Target, the replicative DNA helicase of Leptospira interrogans: MQSDSLYEPESEKAFLGFLLLKGADNLIDIPVAPEDFYVDLHRRVYRAIGDLVDKRITIDPVSVLNFLKENSLLKDEEKEFNYIYSLYRDTVVTQPLAYYAVRIKRFSERRMYSKILQESLELIRKEPGDNESVFNTVEKILPKFPET

Starting design, a 90-residue minibinder: SETEQTVTVTDENGKKRRFNAKIKREGDTITVTLTDLKTKKESTVTIKPEDPIEKISDDIVFFEVVKDGYKVVLFQKGDTLHLAVLKASQ

Computed backbone of the complex, before any changes:
């Protein structure tokens, strides 16, 4: 999987692998939401982990699988389980959970900023109004940038 | 030792069904008995040491076996045991 300035799948794998290997103590202190993940399956796995924590169910690849199955959140059960199990078996934990969380959040915010800028450029190029109308619309979009 | 839990199984038509799973360990053999909670029909899967199993540590075990078109997966850590059944890819 290629690295890009807008996503880093390896940090997402390491974060989830950490949770599968070591548990999810103090996730409330970690400022990462499922929507911050770039890879769709990683979003679904993190949602599952959050719900398992809320229900006080021990986190492992099979408990995650069961949550996803029961909620119809798997697109290919066998292939996606094999991937989830590989997160457990192949992850080498060399950093604290917060290290990976910072990177996930960083790229998530870059993607949001990039999207807002692209939408602004599209409005400027394509909106047929006068300049005041177009710039007012862009200005409303810009205040939605995430705060640091 | 013997444990029980409820699992969801996807049948050959993609329909989800609930089963009671009884898991009995006798020596190196694990027997999983699935009882359909609606029809009460039973199916048994036996996991033996020659099956693709993985002992990760002294108290962490992963089992995976394909029987009758289903993949049975089991993760055990200490007293905690989770089992799932998948439709096998074939």
């Amino acid at each position: 999987m290629q690295s890009d300035s807008l996503y880093e799948p390896e940090s997402e794998k390491a974060f989830l692998g950490f949770l599968l290997l070591k548990g999810a103590d103090n996730l409330i202190d970690i400022p990462v939401a499922p929507e911050d993940f770039y890879v769709d399956l990683h979003r679904r796995v993190y949602r599952a982990i959050g719900d398992l924590v809320d229900k006080r169910i021990t986190i492992d690849p099979v408990s995650v699988l069961n949550f996803l199955k029961e909620n119809s959140l798997l697109k290919d059960e066998e292939k996606e389980f094999n991937y989830i199990y590989s997160l457990y078996r192949d992850t080498v934990v060399t950093q604290p959970l917060a290290y990976y969380a910072v990177r996930i959040k960083r790229f998530s915010e870059r993607r949001m900023y990039s999207k807002i800028l692209q939408e602004s450029l599209e409005l400027i190029r394509k909106e047929p109004g006068d300049n005041e109308s177009v710039f007012n619309t862009v200005e409303k979009i810009l205040p939605k940038f995430p705060e640091t | 030792s013997e444990t029980e839990q409820t699992v969801t199984v996807t049948d050959e038509n993609g329909k989800k069904r609930r089963f009671n799973a009884k898991i009995k360990r006798e020596g190196d053999t694990i027997t999983v008995t699935l009882t359909d909670l609606k029809t009460k029909k039973e199916s048994t899967v036996t996991i033996k040491p020659e099956d693709p199993i993985e002992k990760i540590s002294d108290d962490i075990v992963f089992f995976e076996v394909v029987k009758d078109g289903y993949k049975v997966v089991l993760f055990q850590k200490g007293d905690t045991l989770h089992l799932a059944v998948l439709k096998a890819s074939q």

The site is mostly helical. It includes a nonpolar stretch of the target (P61, V62, L65), its aromatic residues F81, Y85 and Y88, and charged residues such as D60, E78 and R89. The binder meets it mainly with β-strands.

All structures here, and all verdicts on binding, are computed rather than measured. Each round makes swaps in the incumbent, the best binder so far, and is compared with it.

## Round 1

Binder F62 rests on target F81 and Y85, L74 grazes V62, F75 covers D60, P61, V62 and Y88, and L86 lies against L65, K69, E77 and F81. What do F62->M, L74->R, F75->L and L86->I do?

Prediction: Computed binding drops sharply, and no reliable pose emerges. Reshaping several nonpolar contacts at once may spoil the fit.

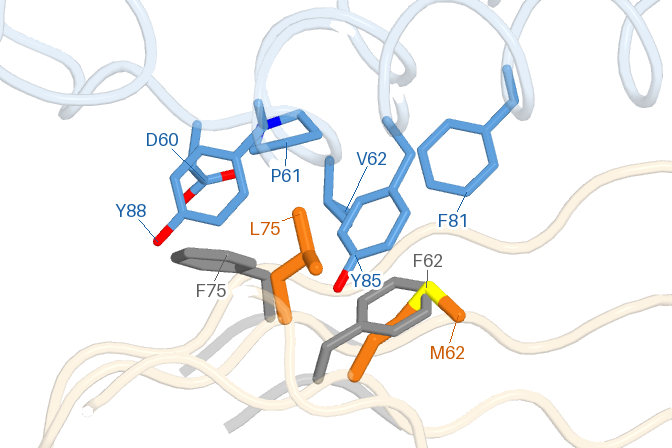
F75->L and F62->M overlaid on the earlier pose near D60, P61, V62, F81, Y85 and Y88, with old side chains gray, new ones orange and target residues blue. Each close-up shows one of several predicted models, with close polar atoms joined by dashes; the description keeps to bonds found in a majority of the models.

## Round 2

Binder S57 and K77 have no stable contacts, while L83 makes a backbone hydrogen bond to target N66. What follows from S57->H, K77->R and L83->V, together with F75->L?

Prediction: Computed binding goes up, and this becomes the incumbent. H57 meets target L21, and L75 and V83 keep their predecessors' contacts. R77 hydrogen-bonds to the target backbone at L20, L21 and I59. Arginine's branched tip suits backbone carbonyls and may help, though no swap is isolated.

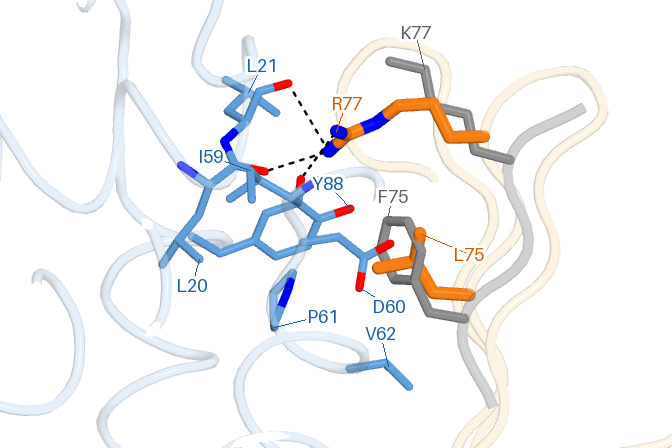
F75->L and K77->R beside target L20, L21, I59, D60, P61, V62 and Y88.

## Round 3

Binder E54 lies against target Y85 and hydrogen-bonds to it. How does E54->D fare?

Prediction: Computed binding falls steeply. D54 keeps both interactions, so the contacts leave this unexplained. Perhaps the shorter acid holds them with poorer geometry.

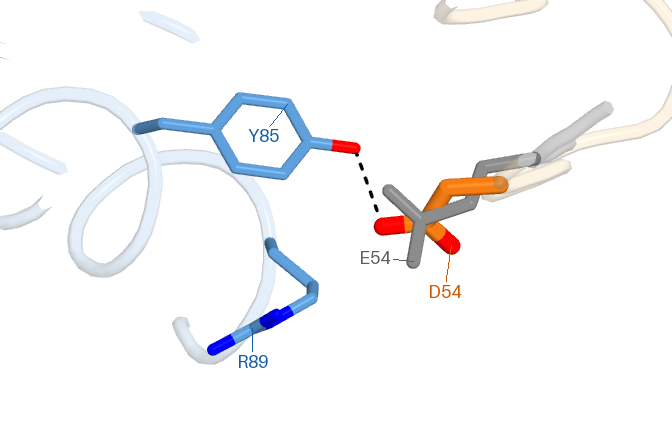
E54->D beside target Y85 and R89.

## Round 4

Binder I56 touches target Y88 and R89, and R77 bonds to the target backbone. H82 touches T58, V62 and S63 and hydrogen-bonds to D60, while S89 bonds to E78. What about I56->V, R77->D, H82->N and S89->R?

Prediction: Down goes computed binding. V56 loses R89, D77 has no lasting partner, N82 keeps only D60 and V62, and R89 of the binder just brushes E78. The thinner interface probably accounts for it.

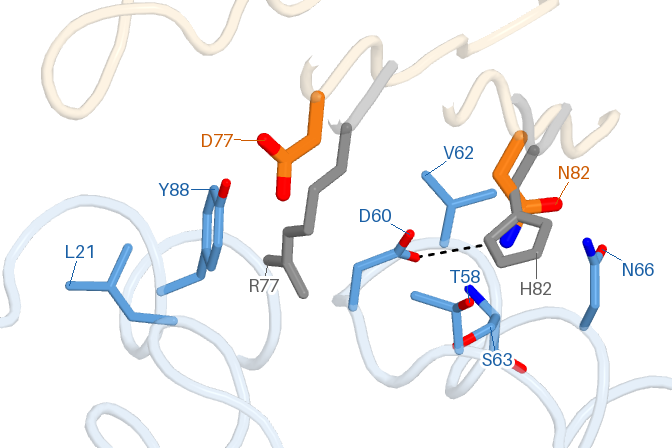
H82->N and R77->D near target L21, T58, D60, V62, S63, N66 and Y88.

## Round 5

Binder A88 grazes target E78, and E54, R77 and H82 sit as before. Where do E54->D, R77->K, H82->S and A88->P lead?

Prediction: Computed binding goes far down. K77 lacks arginine's backbone bonds, and S82 loses target T58 and S63. E54->D, costly alone, could be enough to explain this.

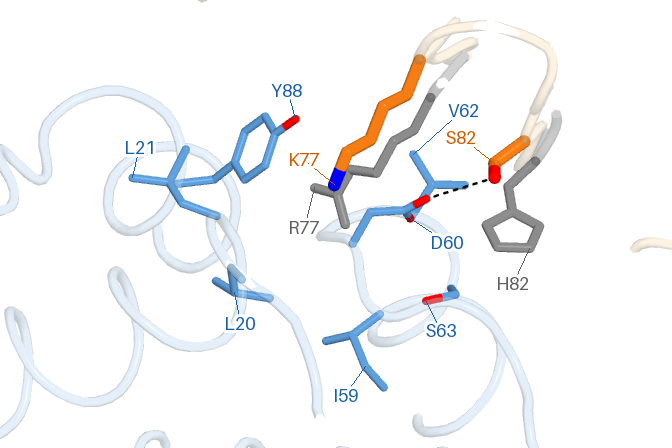
H82->S and R77->K near target L20, L21, I59, D60, V62, S63 and Y88.

## Round 6

Binder E54 holds target Y85, and R77 the backbone of L20, L21 and I59. What do E54->F and R77->E bring?

Prediction: A large fall in computed binding, with no trustworthy pose. Phenylalanine cannot make the hydrogen bond, and glutamate likely repels the carbonyls.

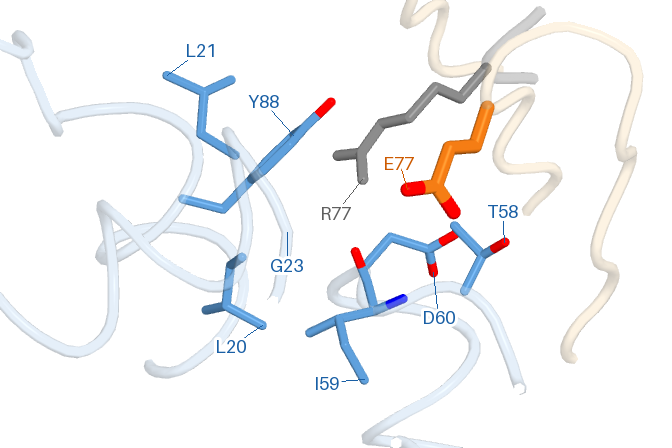
R77->E overlaid on the earlier pose near target L20, L21, G23, T58, I59, D60 and Y88.

## Round 7

In the binder's loops, P52 has no regular partner and A88 skims target E78. What happens with P52->A and A88->P?

Prediction: Computed binding rises, and both swaps carry forward. Neither new residue holds the target, so the effect may come through loop shape. Binder I60 now meets target Y88 and F62 meets F81 and Y85, while binder D59 and V61 lose contact.

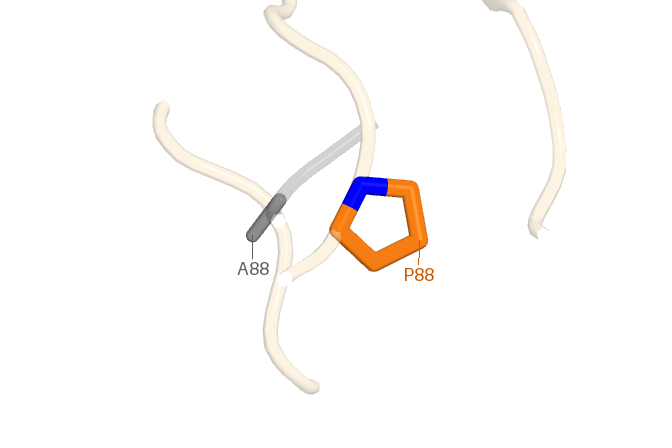
A88->P, with the old binder overlaid on the new pose and no target residue close enough to draw.

## Round 8

Binder I56, on a strand, nestles against target Y85, Y88 and R89. What does I56->E do?

Prediction: It sends computed binding down. E56 finds no stable partner, even with R89 nearby. This spot seems to prefer nonpolar bulk against the tyrosine rings.

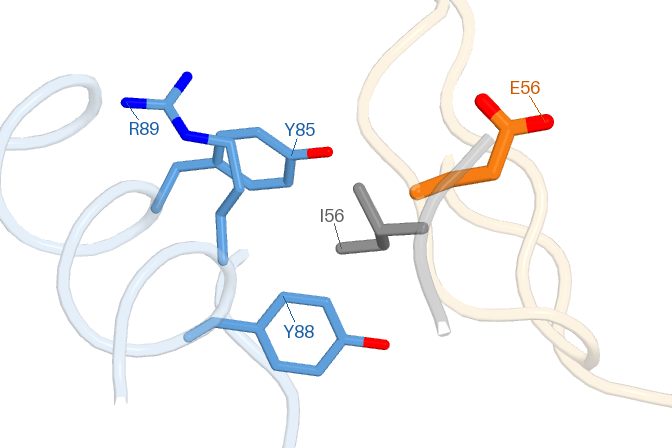
I56->E beside target Y85, Y88 and R89.

## Round 9

Binder H82 lies on target T58, D60 and V62 and hydrogen-bonds to D60, while V83's backbone bonds to N66. How do H82->N and V83->A compare?

Prediction: Computed binding is much lower. Both hydrogen bonds survive, but N82 loses T58. The ring's packing may matter, or alanine may weaken the strand.

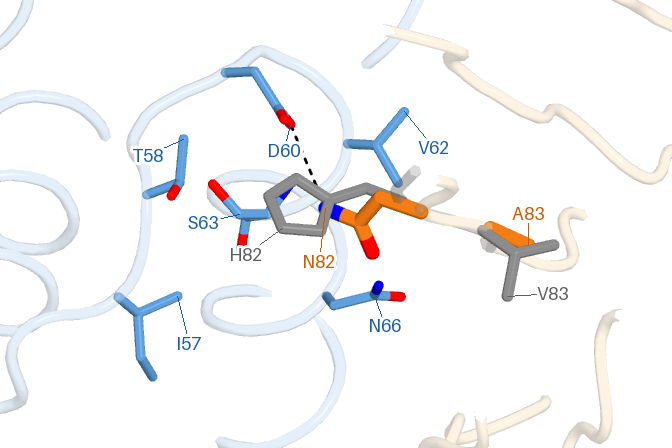
H82->N and V83->A near target I57, T58, D60, V62, S63 and N66.

## Round 10

Binder Q5 brushes target N66, and L75 covers D60, V62 and Y88. What comes of Q5->I and L75->K?

Prediction: Computed binding plunges, leaving no dependable pose. Burying lysine's charge against V62 and Y88 is the likelier cause, despite the neighboring D60.

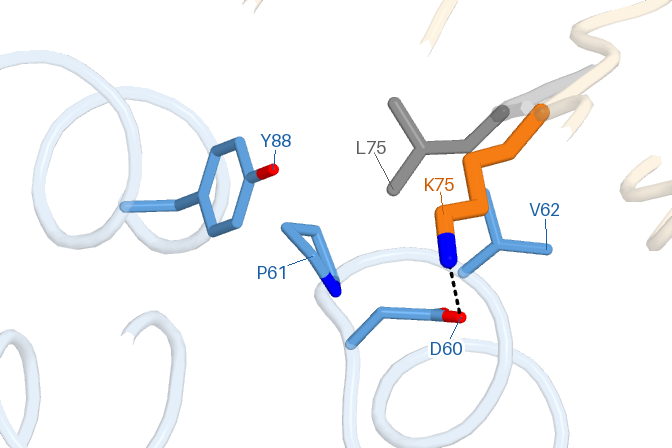
L75->K beside target D60, P61, V62 and Y88.

## Round 11

Binder H57 lightly touches target L21 and Y88, and L75 sits as before. What is the effect of H57->Y and L75->A?

Prediction: Computed binding drops a long way. Y57 settles on L21, but A75 reaches only V62, probably leaving a gap.

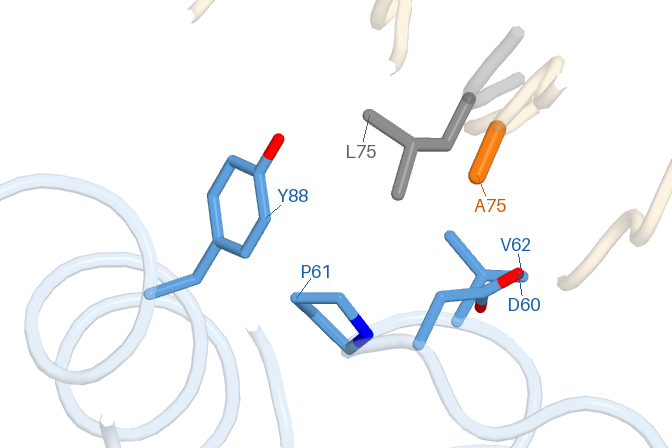
L75->A beside target D60, P61, V62 and Y88.

## Round 12

Binder K16 grazes target K69 and S72, R18 forms a salt bridge with E70, H82 bonds to D60, and L86 rests on L65, E77 and F81. What about K16->D, R18->N, H82->Q and L86->E?

Prediction: No convincing pose appears, and computed binding falls heavily. Losing the salt bridge and putting an acid beside target E77 and F81 are both plausible causes.

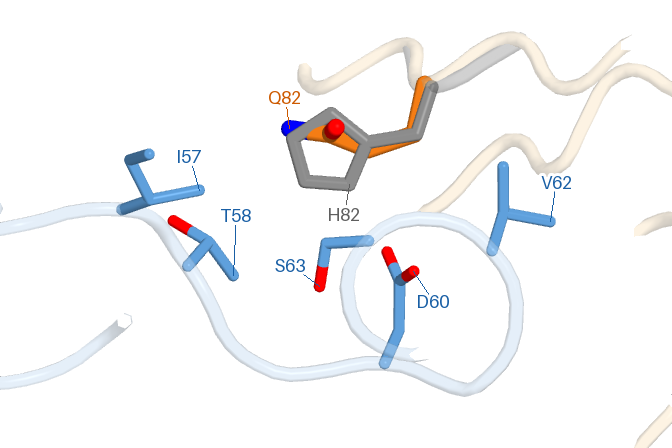
H82->Q overlaid on the earlier pose near target I57, T58, D60, V62 and S63.

## Round 13

Binder T10 hydrogen-bonds to target E77, R18 pairs with E70, F62 touches F81 and Y85, and V73 touches F81. How do T10->R, R18->K, F62->N and V73->A fare?

Prediction: Computed binding goes down steeply. R10 bonds to target S72 instead and A73 keeps F81, but K18 and N62 lose their partners. Less cover for the aromatic rings may contribute.

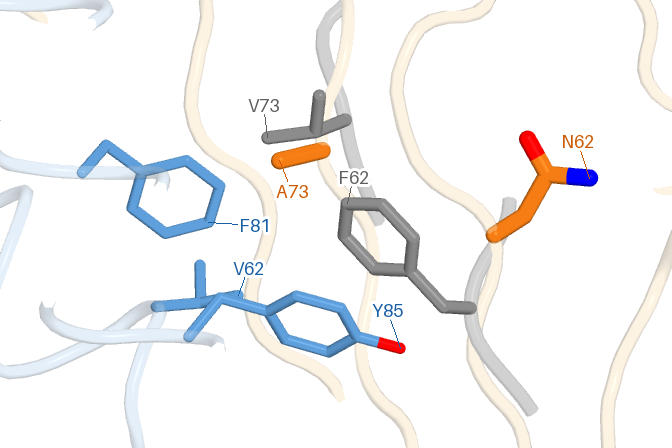
V73->A and F62->N beside target V62, F81 and Y85.

## Round 14

Binder T8's backbone bonds to target K69, H57 skims L21 and Y88, and L75 and H82 share D60 and V62. What follows from T8->E, H57->S, L75->Y and H82->A?

Prediction: Another large drop in computed binding, with the pose uncertain. Alanine cannot replace histidine's bond to D60, and tyrosine's hydroxyl may fit poorly where phenylalanine once sat.

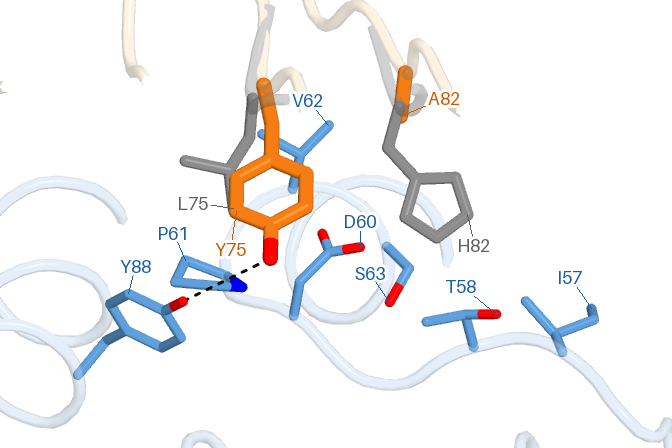
L75->Y and H82->A near target I57, T58, D60, P61, V62, S63 and Y88.

## Round 15

Binder E54 now holds target Y85 and forms a salt bridge with R89. K71 pairs with E78, L75 covers D60, V62 and Y88, and R77 bonds to L21's backbone. What do E54->D, K71->L, L75->V and R77->L do?

Prediction: Computed binding sinks far, without a credible pose. The leucines cannot make the polar contacts they replace, which probably compounds the cost of E54->D.

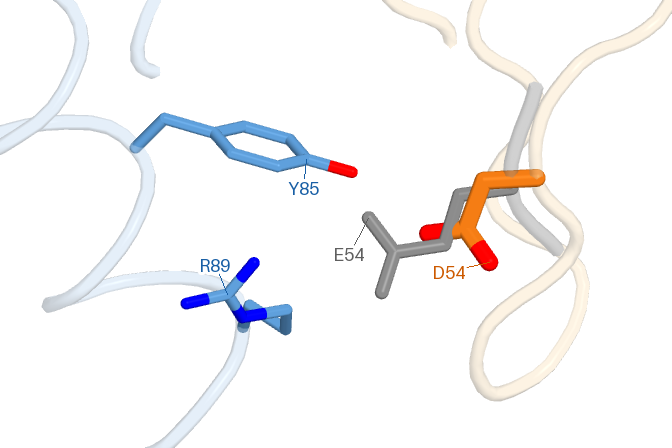
E54->D overlaid on the earlier pose beside target Y85 and R89.

## Round 16

Binder L75 still lies on target D60, V62 and Y88. What does L75->H do alone?

Prediction: Computed binding goes down markedly, although H75 touches all of these and P61 too. A polar ring probably pays to shed its water here, a cost that phenylalanine and leucine avoid.

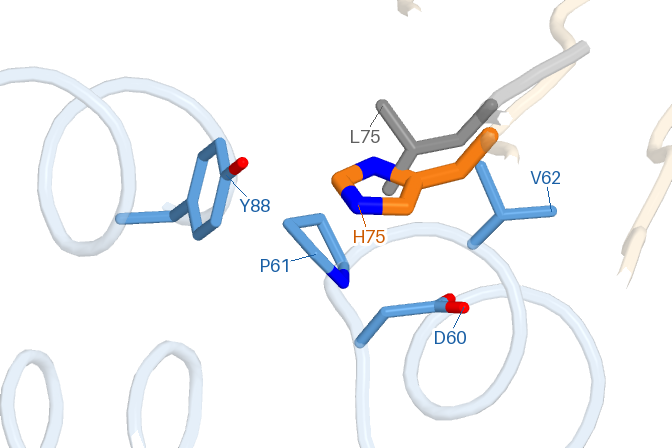
L75->H beside target D60, P61, V62 and Y88.

## Round 17

Binder V7, on the first strand, only brushes target N66. What comes of V7->I?

Prediction: Computed binding goes up, and the swap is kept. I7 still only brushes N66, so any benefit is probably indirect. Binder H57 settles on target L21 and D59 regains Y88, while the contacts of binder I60 with Y88, F62 with F81 and E54's packing on R89 fade.

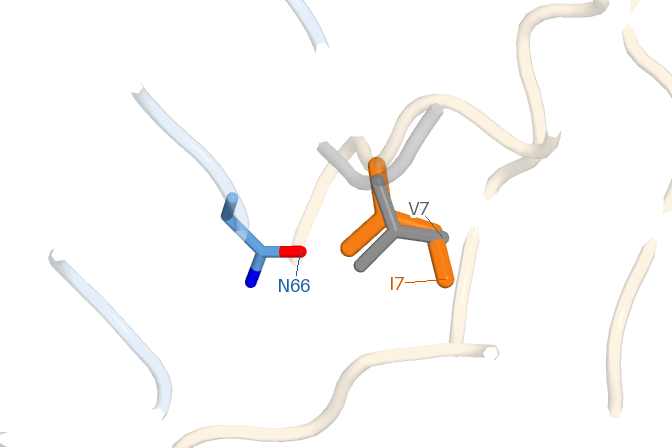
V7->I beside target N66.

## What the target wants

The best design overall carries V7->I, P52->A, S57->H, F75->L, K77->R, L83->V and A88->P. Its modelled interface is confident, and its predicted binding is far above that of the start.

Final sequence: SETEQTITVTDENGKKRRFNAKIKREGDTITVTLTDLKTKKESTVTIKPEDAIEKIHDDIVFFEVVKDGYKVVLLQRGDTLHVAVLKPSQ

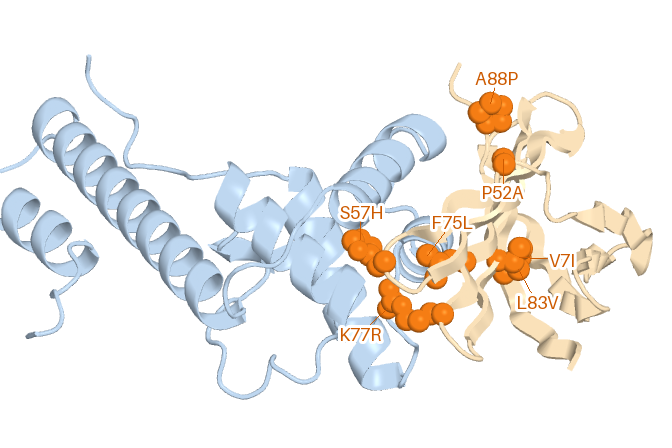
The final complex, with the target pale blue, the binder pale orange and side chains changed from the start as orange spheres.

The predictions favor nonpolar side chains over the target's hydrophobic surface: leucine at binder position 75 against P61, V62 and Y88, and isoleucine at 56 against Y85 and Y88. Binder F63, V73 and L86 cover target F81.

Around these, they favor polar groups with enough reach: glutamate at 54 for target Y85, arginine at 77 for the backbone near L20 and I59, and histidine at 82 for D60. The support for 77 and 82 comes only from combined swaps. Binder R18 and K71 pair with target E70 and E78, and the strand bearing V83 and V85 makes backbone bonds to N66 and K69.

The clearest things to avoid, each tested alone, are aspartate at 54, glutamate at 56 and histidine at 75. Designs with an acid at 77, or a small or charged residue at 75, also lose predicted binding.